Fitting a Helical Minibinder to a Spirochaetota Protein

A surface that mixes hydrophobic patches with charged side chains poses a double problem: a binder must cover the patches without leaving the neighboring charges poorly partnered. The surface here belongs to a putative redox-active protein (C_GCAxxG_C_C) from Spirochaetota, possibly one domain of it, and the binder is a 71-residue minibinder. All structures and binding effects described are computed, and none has been measured.

Target sequence: MDLQYNDKQKRAIEIARKCFLRDDNLYGCAESAYIALKTVFDLQNPQVSSPAISLNGGIAYSGSICGAITGAALVIGELVEYRIKDHQAAKKSVREIVNQLIIDFQNEFSSNECAKLIPYQLSIPLEHNRFIVSGIWRVVCMKQIEFAVAKTVELVDRHSCIELISSNH

Starting binder: RSRRTRRILRALRRIRELITEIIIELAREEARRRRSGDDDDDEETEAILAMIDAFIELDYAVEDLIDELEQ

Here is the predicted structure of the unmutated complex.
Amino acid sequence: MDLQYNDKQKRAIEIARKCFLRDDNLYGCAESAYIALKTVFDLQNPQVSSPAISLNGGIAYSGSICGAITGAALVIGELVEYRIKDHQAAKKSVREIVNQLIIDFQNEFSSNECAKLIPYQLSIPLEHNRFIVSGIWRVVCMKQIEFAVAKTVELVDRHSCIELISSNH
Amino acid sequence: RSRRTRRILRALRRIRELITEIIIELAREEARRRRSGDDDDDEETEAILAMIDAFIELDYAVEDLIDELEQ
Repeated sequence: MDLQYNDKQKRAIEIARKCFLRDDNLYGCAESAYIALKTVFDLQNPQVSSPAISLNGGIAYSGSICGAITGAALVIGELVEYRIKDHQAAKKSVREIVNQLIIDFQNEFSSNECAKLIPYQLSIPLEHNRFIVSGIWRVVCMKQIEFAVAKTVELVDRHSCIELISSNH
Repeated sequence: RSRRTRRILRALRRIRELITEIIIELAREEARRRRSGDDDDDEETEAILAMIDAFIELDYAVEDLIDELEQ
């Protein structure tokens, strides 16, 4: 039970909450993780969430891989490619970081699939509506997003191939 | 932060974990009853939703306490 997040992790969580917990449900889970991580890693146009929009709800609400993971995976790819010029090295580094995120997420929640993490089938419109009305996304999905963004910050900051993390702060 | 404050924070975070588990179990029961379609289940599913709402509010209250202690 490691209870202490650093300032960057806390900031990522705060941004993800502001996106995901909006009353108008404008940003889904993948978009919220994506925006938060782009912001804290100082990547360009963090509020332009279009690369992640299709990944909400376990990929287009099909109940597949949790959007917190896929949204984070997009940012990891962009960040590593920005920092590592050799493309083969960048691919290897991204694979290592994202695989570890998936492992850690699985250990924390016992699954990485939206359809197994929540008891509603989001591909069925009536059940998607029940999911929204129930409000469980405010707690269940939000905690998954918080874990994923905090873990991504931890994994990226620890990875030896990403030395720009220690730059002029 | 004192050792006592850190111990209280750990307990509060564990409470949030338990609340999340309760919310999931209530949602599982709500989903099961909705799929069955029985008329008597409508009153029961609304009661389950009310319990979910109460636990969500409880989780936010615990979160507020954590925020106060970390200040």

Two binder helices lie across a nonpolar patch formed by the target's Pro119, Tyr120, Ile136, Val139 and Val140, flanked by its Glu127, Arg130 and Lys143. Every substitution below is in the binder. Each mutant is built from and compared with the current lead, initially the starting design.

The first mutant combines Arg10Glu, Arg35Lys and Tyr60Ile. Arg10 and Tyr60 only graze the target, whereas Arg35 forms a salt bridge with the target's Glu127 and a hydrogen bond to its Pro119 backbone. With these substitutions, the binder likely ranks far below the current lead. Lys35 keeps the salt bridge but not the hydrogen bond, Glu10 and Ile60 find no lasting partners, and the binder's Ala31 leaves the target's Tyr120. The loss cannot be assigned to any one substitution.

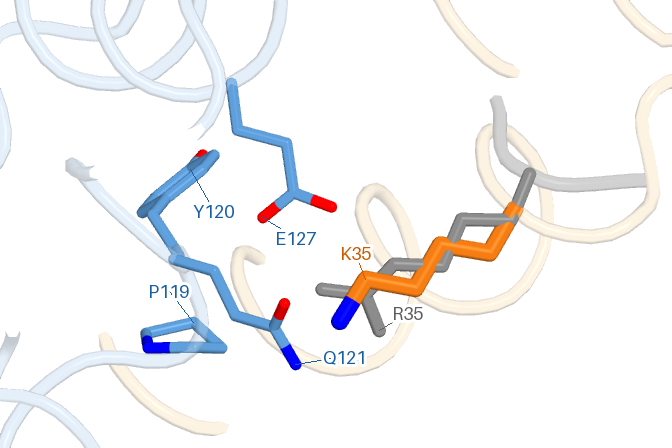
Arg35Lys near the target's Pro119, Tyr120 and Glu127, with the old side chain gray, the new one orange and target residues blue. The close-ups each come from a single predicted structure, whose polar contacts are dashed; the text goes by what most predictions agree on, which may be fewer bonds.

Next come Arg10Leu, Arg13Met and Ala27Lys. The arginines brush the target's N-terminus, while Ala27 nestles against its Pro119, Tyr120 and Ile136. When binding is modelled, the result is a large loss relative to the current lead. No reliable bound arrangement emerges. A long, charged lysine plausibly cannot fit the nonpolar space around the alanine's methyl group, though the other substitutions may contribute.

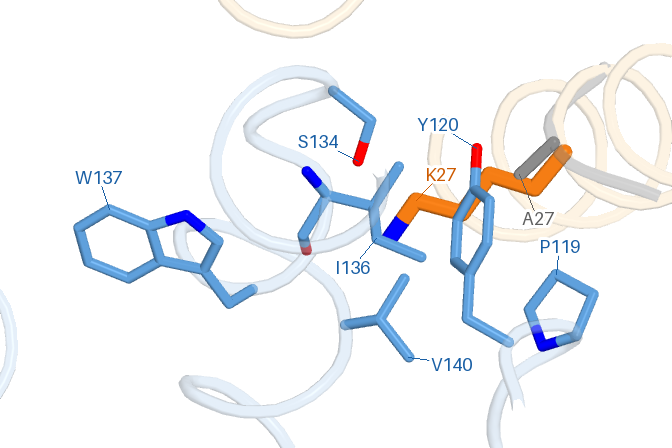
Ala27Lys laid onto the earlier design's pose, among the target's Pro119, Tyr120, Ile136 and Val140.

Thr20Tyr, Asp59Tyr and Glu63Trp introduce aromatic rings. Thr20 and Asp59 both touch the target's Val139 and engage its Lys143, by a hydrogen bond and a salt bridge respectively; Glu63 pairs with the target's Arg17. Judged against the current lead, this mutant's predicted hold is neither firmer nor looser. Tyr20 lies against the target's Val139, Val140 and Lys143, Tyr59 against Val139, and Trp63 against Arg17 and Glu146. Added packing may offset the lost polar bonds. The lead stands.

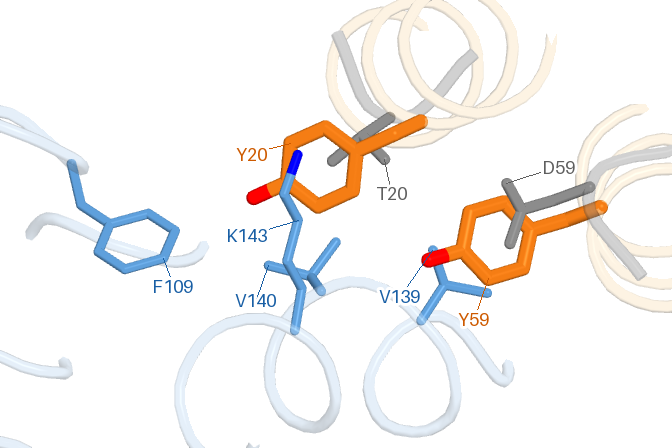
Thr20Tyr and Asp59Tyr beside the target's Val139, Val140 and Lys143.

Another mutant joins Ile24Leu, Arg35Lys and Tyr60Glu. Ile24 rests on the target's Val140, Arg35 binds its Glu127 and Pro119, and Tyr60 skims its Leu21 and Arg138. Versus the current lead, this is probably the weaker binder. Leu24 retains its contact and Glu60 gains a salt bridge with the target's Arg138, but Lys35 scarcely reaches Glu127, and the binder's Arg16 and Thr20 lose their hydrogen bonds to the target's Lys143. The new ion pair apparently fails to repay these losses.

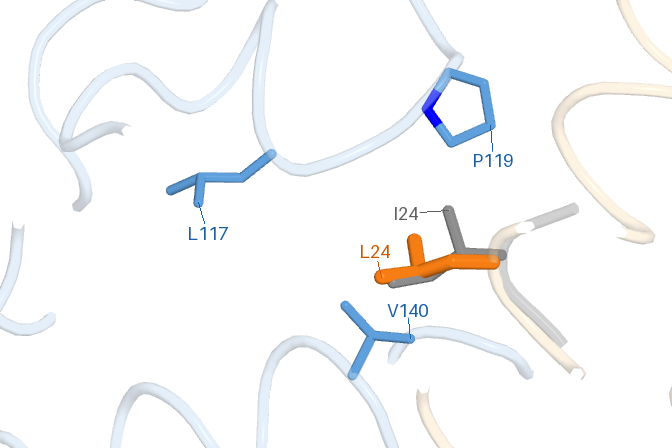
Ile24Leu near the target's Leu117, Pro119 and Val140.

Glu17Gln, Ile23Met and Asp59Ala follow. Glu17 lightly touches the target's Met1 and Lys143, Ile23 sits on its Ile136 and Val139, and Asp59 pairs with Lys143. With the current lead as the baseline, these substitutions sharply lower predicted affinity. Met23 keeps the isoleucine's partners, but Gln17 makes no lasting contact and Ala59 cannot form a salt bridge. The target's Lys143 also loses its hydrogen bonds from the binder's Arg16 and Thr20. Stripping this lysine of partners, with no added packing, may explain the decline.

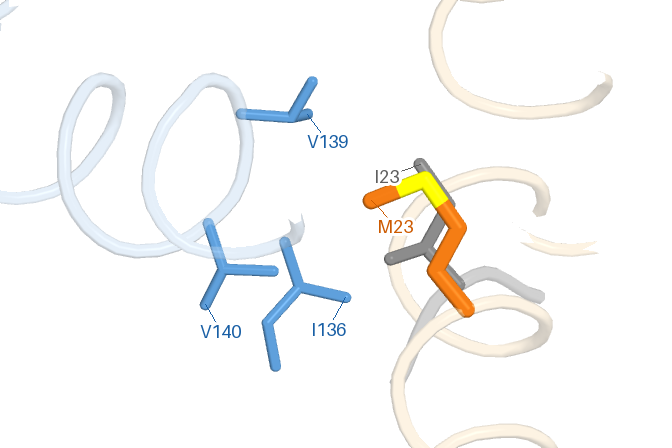
Ile23Met against the target's Ile136, Val139 and Val140.

Ala31Pro, Leu49Ile and Asp59Glu alter residues that meet the target's Tyr120, Ser134 and Lys143, respectively. Together they make modelled binding much weaker. Pro31 only grazes the target's Arg130, Ile49 loses steady contact, and Glu59 stays on the target's Val139 but misses the salt bridge despite its unchanged charge. Proline lacks the amide hydrogen that a helix needs, so distortion of the first helix is a reasonable, though unproven, cause.

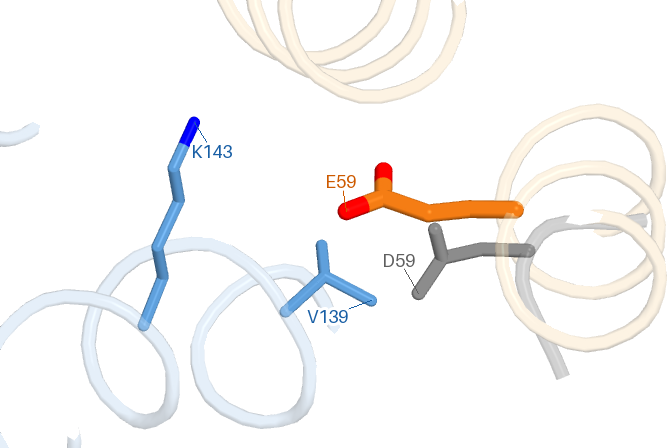
Asp59Glu beside the target's Val139 and Lys143.

In the mutant carrying Ala27His, Arg28Ser and Leu49Phe, the original residues touch the target's nonpolar patch, its Pro119 and its Ser134, respectively. This binder likely ranks far below the current lead. The model cannot place it on the target with confidence, so contacts offer no explanation. Both mutants that enlarge Ala27 behave this way, which suggests crowding there, although neither tests that position alone.

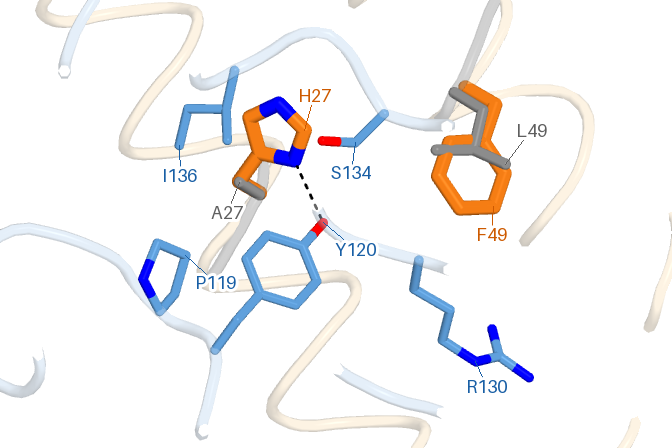
Ala27His and Leu49Phe near the target's Pro119, Tyr120, Ser134 and Ile136.

Arg34Phe is a single substitution, at an arginine lying close to the target's similarly charged Arg130. The computed result for binding is a gain over the current lead. Phe34 settles against the target's Leu126, Glu127 and Arg130, and elsewhere the binder's Arg13 gains a hydrogen bond to the target's Leu3 backbone. The ring probably helps by removing a repulsion and by covering the leucine and the aliphatic stems of the charged residues. This mutant becomes the current lead.

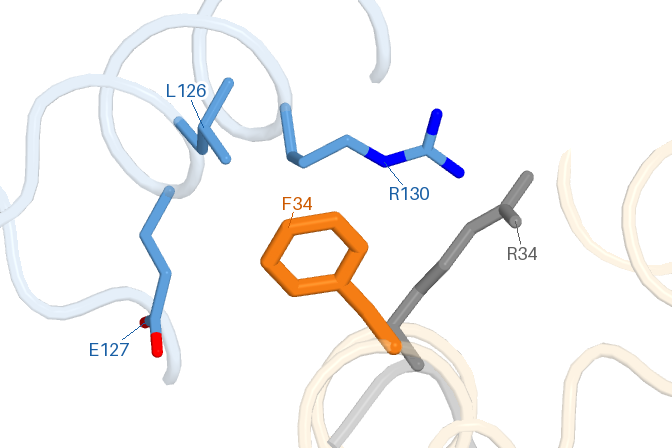
Arg34Phe beside the target's Leu126, Glu127 and Arg130.

Glu30Phe places the same ring one helical turn away, where Glu30 makes a hydrogen bond to the target's Tyr120 and a salt bridge with its Arg130. Judged against the current lead, the predicted hold is far looser. Phe30 lies against the target's Pro119 instead, and the whole binder shifts, breaking the hydrogen bonds from its Arg13 and Arg16. The glutamate's polar interactions probably help fix the helix in position, which a ring cannot do in the same way.

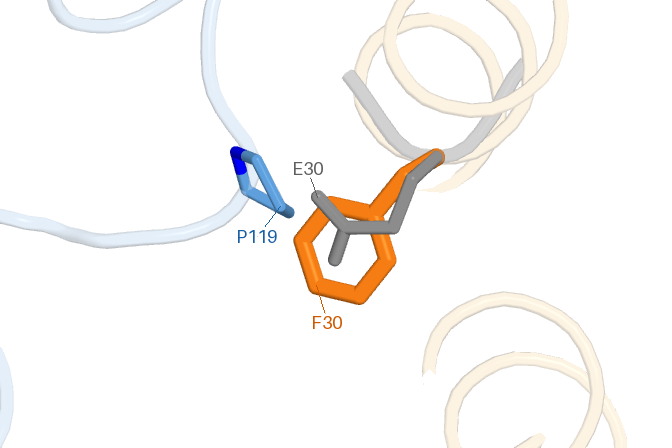
Glu30Phe near the target's Pro119, with the old binder laid onto the new pose.

Ile24Leu is now tested alone, at the isoleucine resting on the target's Val140. Versus the current lead, the mutant is probably an equally good binder. Leu24 meets the same valine, while the binder's Arg13 and Thr20 each give up an interaction. The two isomers seem to cover this spot comparably, and the lead is unchanged.

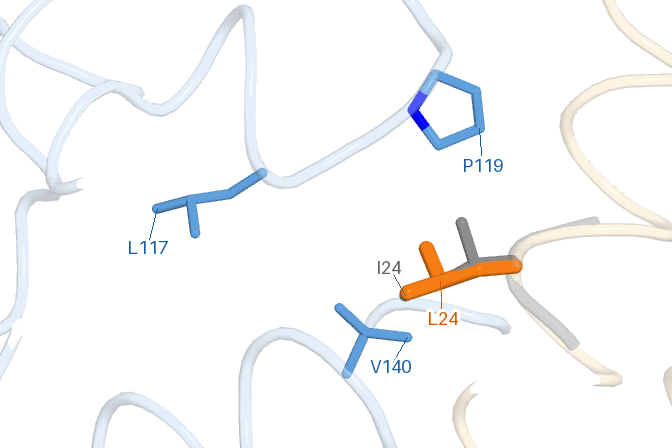
Ile24Leu beside the target's Leu117, Pro119 and Val140.

Arg16Ser, Ala31Leu and Arg35Lys come next. Arg16 makes a backbone hydrogen bond with the target's Lys143 but also brings a positive charge near it. Ala31 touches the target's Tyr120, and Arg35 binds its Pro119 and Glu127. With the current lead as the baseline, the substitutions raise predicted affinity. Ser16 keeps the backbone bond and adds a further hydrogen bond to Lys143. Leu31 reaches the target's Tyr120, Glu127 and Arg130, and Lys35 preserves the salt bridge while lying against the target's Leu126. Relieved repulsion and fuller packing are plausible reasons, but the credit belongs to the set, especially as Arg35Lys also appears in two mutants predicted to bind less well. All three are carried forward in the new lead.

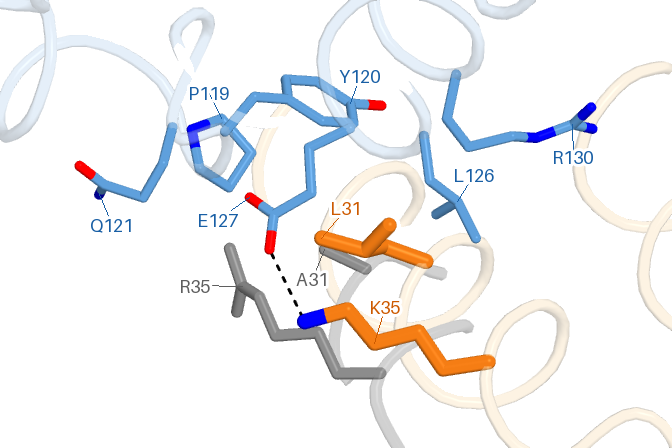
Ala31Leu and Arg35Lys near the target's Tyr120, Leu126, Glu127 and Arg130.

The following mutant has Ile24Leu, Glu25Ile and Asp40Pro. Ile24 now touches the target's Pro119 as well as Val140, while Glu25 and Asp40 have no regular partners. Modelled binding is essentially no different, so the lead stays. Leu24 keeps only the valine, and Ile25 and Pro40 remain out of contact, which probably explains why such marked chemical changes matter little.

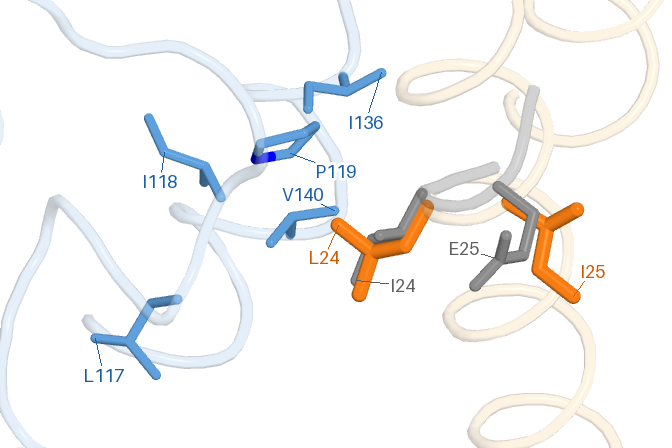
Ile24Leu and Glu25Ile, with the target's Pro119, Ile136 and Val140.

Ile24Leu alone, on this lead, again replaces the residue spanning the target's Pro119 and Val140. The binder likely ranks alongside the current lead. Leu24 lets go of the proline, and the binder's Glu30 regains a hydrogen bond to the target's Tyr120. The extra proline contact appears dispensable.

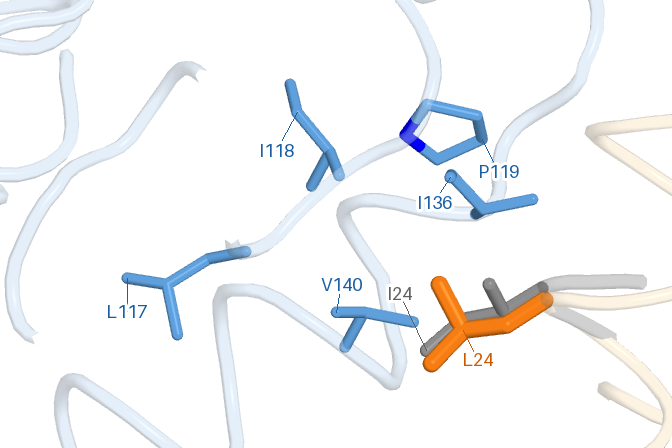
Ile24Leu near the target's Leu117, Pro119, Ile136 and Val140.

Glu17Ser, Arg28Gln and Phe34Val all shorten side chains. Glu17 skims the target's Lys143, Arg28 leans on its Pro119, and Phe34 covers its Leu126 and Arg130. The computed result for binding is parity with the current lead, which is retained. Each replacement keeps the same partners. Since valine serves at position 34, the earlier gain there may owe more to exchanging a positive charge for a nonpolar group than to aromaticity.

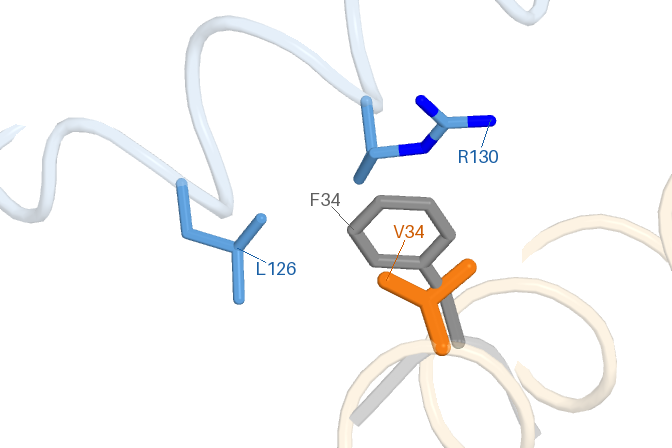
Phe34Val against the target's Leu126 and Arg130.

Tyr60Phe removes the hydroxyl from a ring that brushes the target's Arg17, Leu21, Arg138 and Val139. Judged against the current lead, the predicted hold is about as firm. Phe60 rests on the target's Arg138, while the binder's Ile52 leaves the target's Ser134. The hydroxyl seems to contribute little, and the lead keeps its tyrosine.

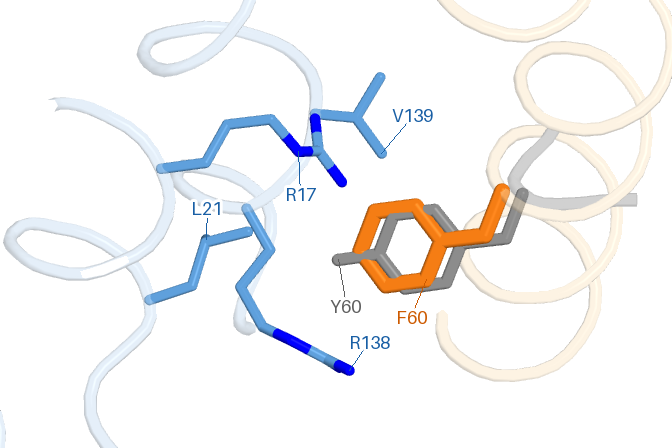
Tyr60Phe among the target's Arg17, Leu21, Arg138 and Val139.

Phe34Trp enlarges the ring that lies on the target's Leu126 and Arg130. Versus the current lead, this is probably an equally good binder, and it is not adopted. Trp34 has the same partners, while small contacts elsewhere come and go. The position apparently has room for extra bulk without rewarding it.

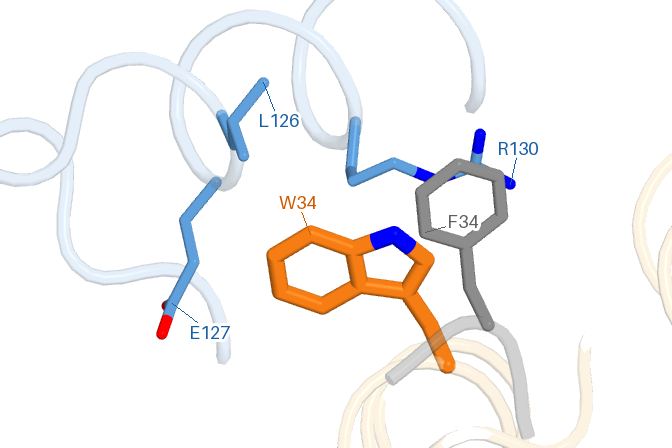
Phe34Trp beside the target's Leu126, Glu127 and Arg130.

Arg1Pro, Ile24Leu and Glu29Asp are then combined. Arg1 grazes the target's Gln4, Ile24 meets its Pro119 and Val140, and Glu29 has no steady partner. These substitutions keep predicted affinity at the level of the current lead, which remains in place. Leu24 again holds only the valine, and Pro1 and Asp29 are as peripheral as their predecessors, consistent with the lack of effect.

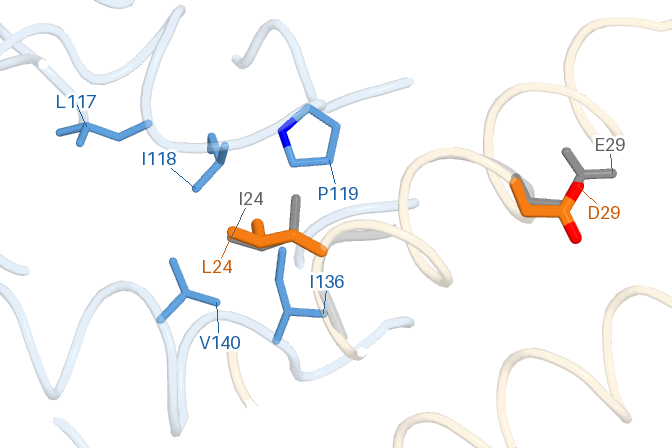
Ile24Leu and Glu29Asp, with the target's Pro119, Ile136 and Val140.

Leu49Gln puts a polar side chain where leucine touches the target's Val133 and Ser134. It makes modelled binding no different overall. Gln49 leaves the valine but stays against the serine and forms a hydrogen bond to its backbone. A polar bond seems to compensate for the lost nonpolar contact, and the lead is kept.

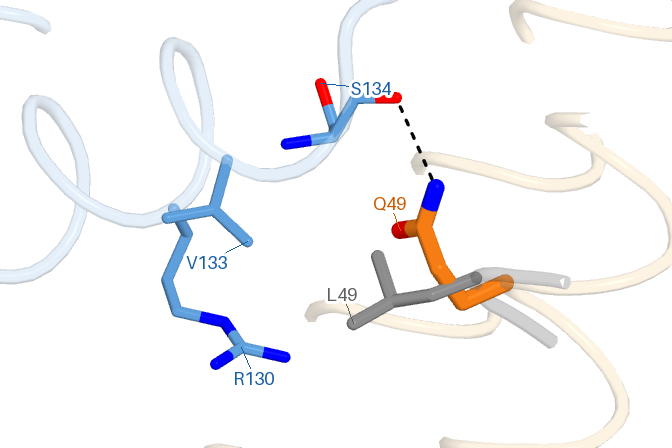
Leu49Gln near the target's Arg130, Val133 and Ser134.

The best design overall therefore carries Arg16Ser, Ala31Leu, Arg34Phe and Arg35Lys. It is predicted to bind better than the starting design, with a confidently modelled interface.

Final binder: RSRRTRRILRALRRISELITEIIIELAREELRRFKSGDDDDDEETEAILAMIDAFIELDYAVEDLIDELEQ

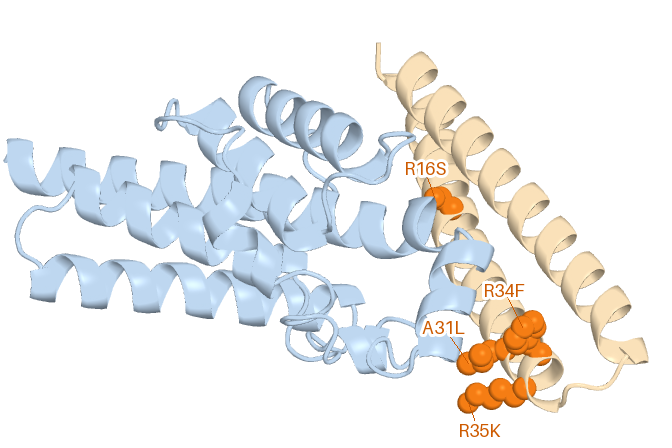
The final complex, with the target pale blue, the binder pale orange and side chains that differ from the start as orange spheres.

The predictions favor a nonpolar center, with the binder's Ile23, Ile24, Ala27 and Ile56 covering the target's Pro119, Tyr120, Ile136, Val139 and Val140. Leucine serves equally at position 24, while position 27 seems best kept small. Beside the target's Arg130, they favor glutamate at binder position 30 and a nonpolar residue at 34, whether phenylalanine, tryptophan or valine. Leu31 and Lys35, supported only as a set with Ser16, extend the packing and maintain the salt bridge to the target's Glu127.

At the target's Lys143, the favored partners are the binder's Ser16, Thr20 and Asp59, although aromatic packing at 20, 59 and 63 together does about as well. Binder position 49 accepts leucine or glutamine, and position 60 tyrosine or phenylalanine. The predictions argue against arginine at 34 and phenylalanine at 30 and, less certainly because other substitutions accompanied them, against bulk at 27, proline at 31, and removing the partners of the target's Lys143 with nothing in their place.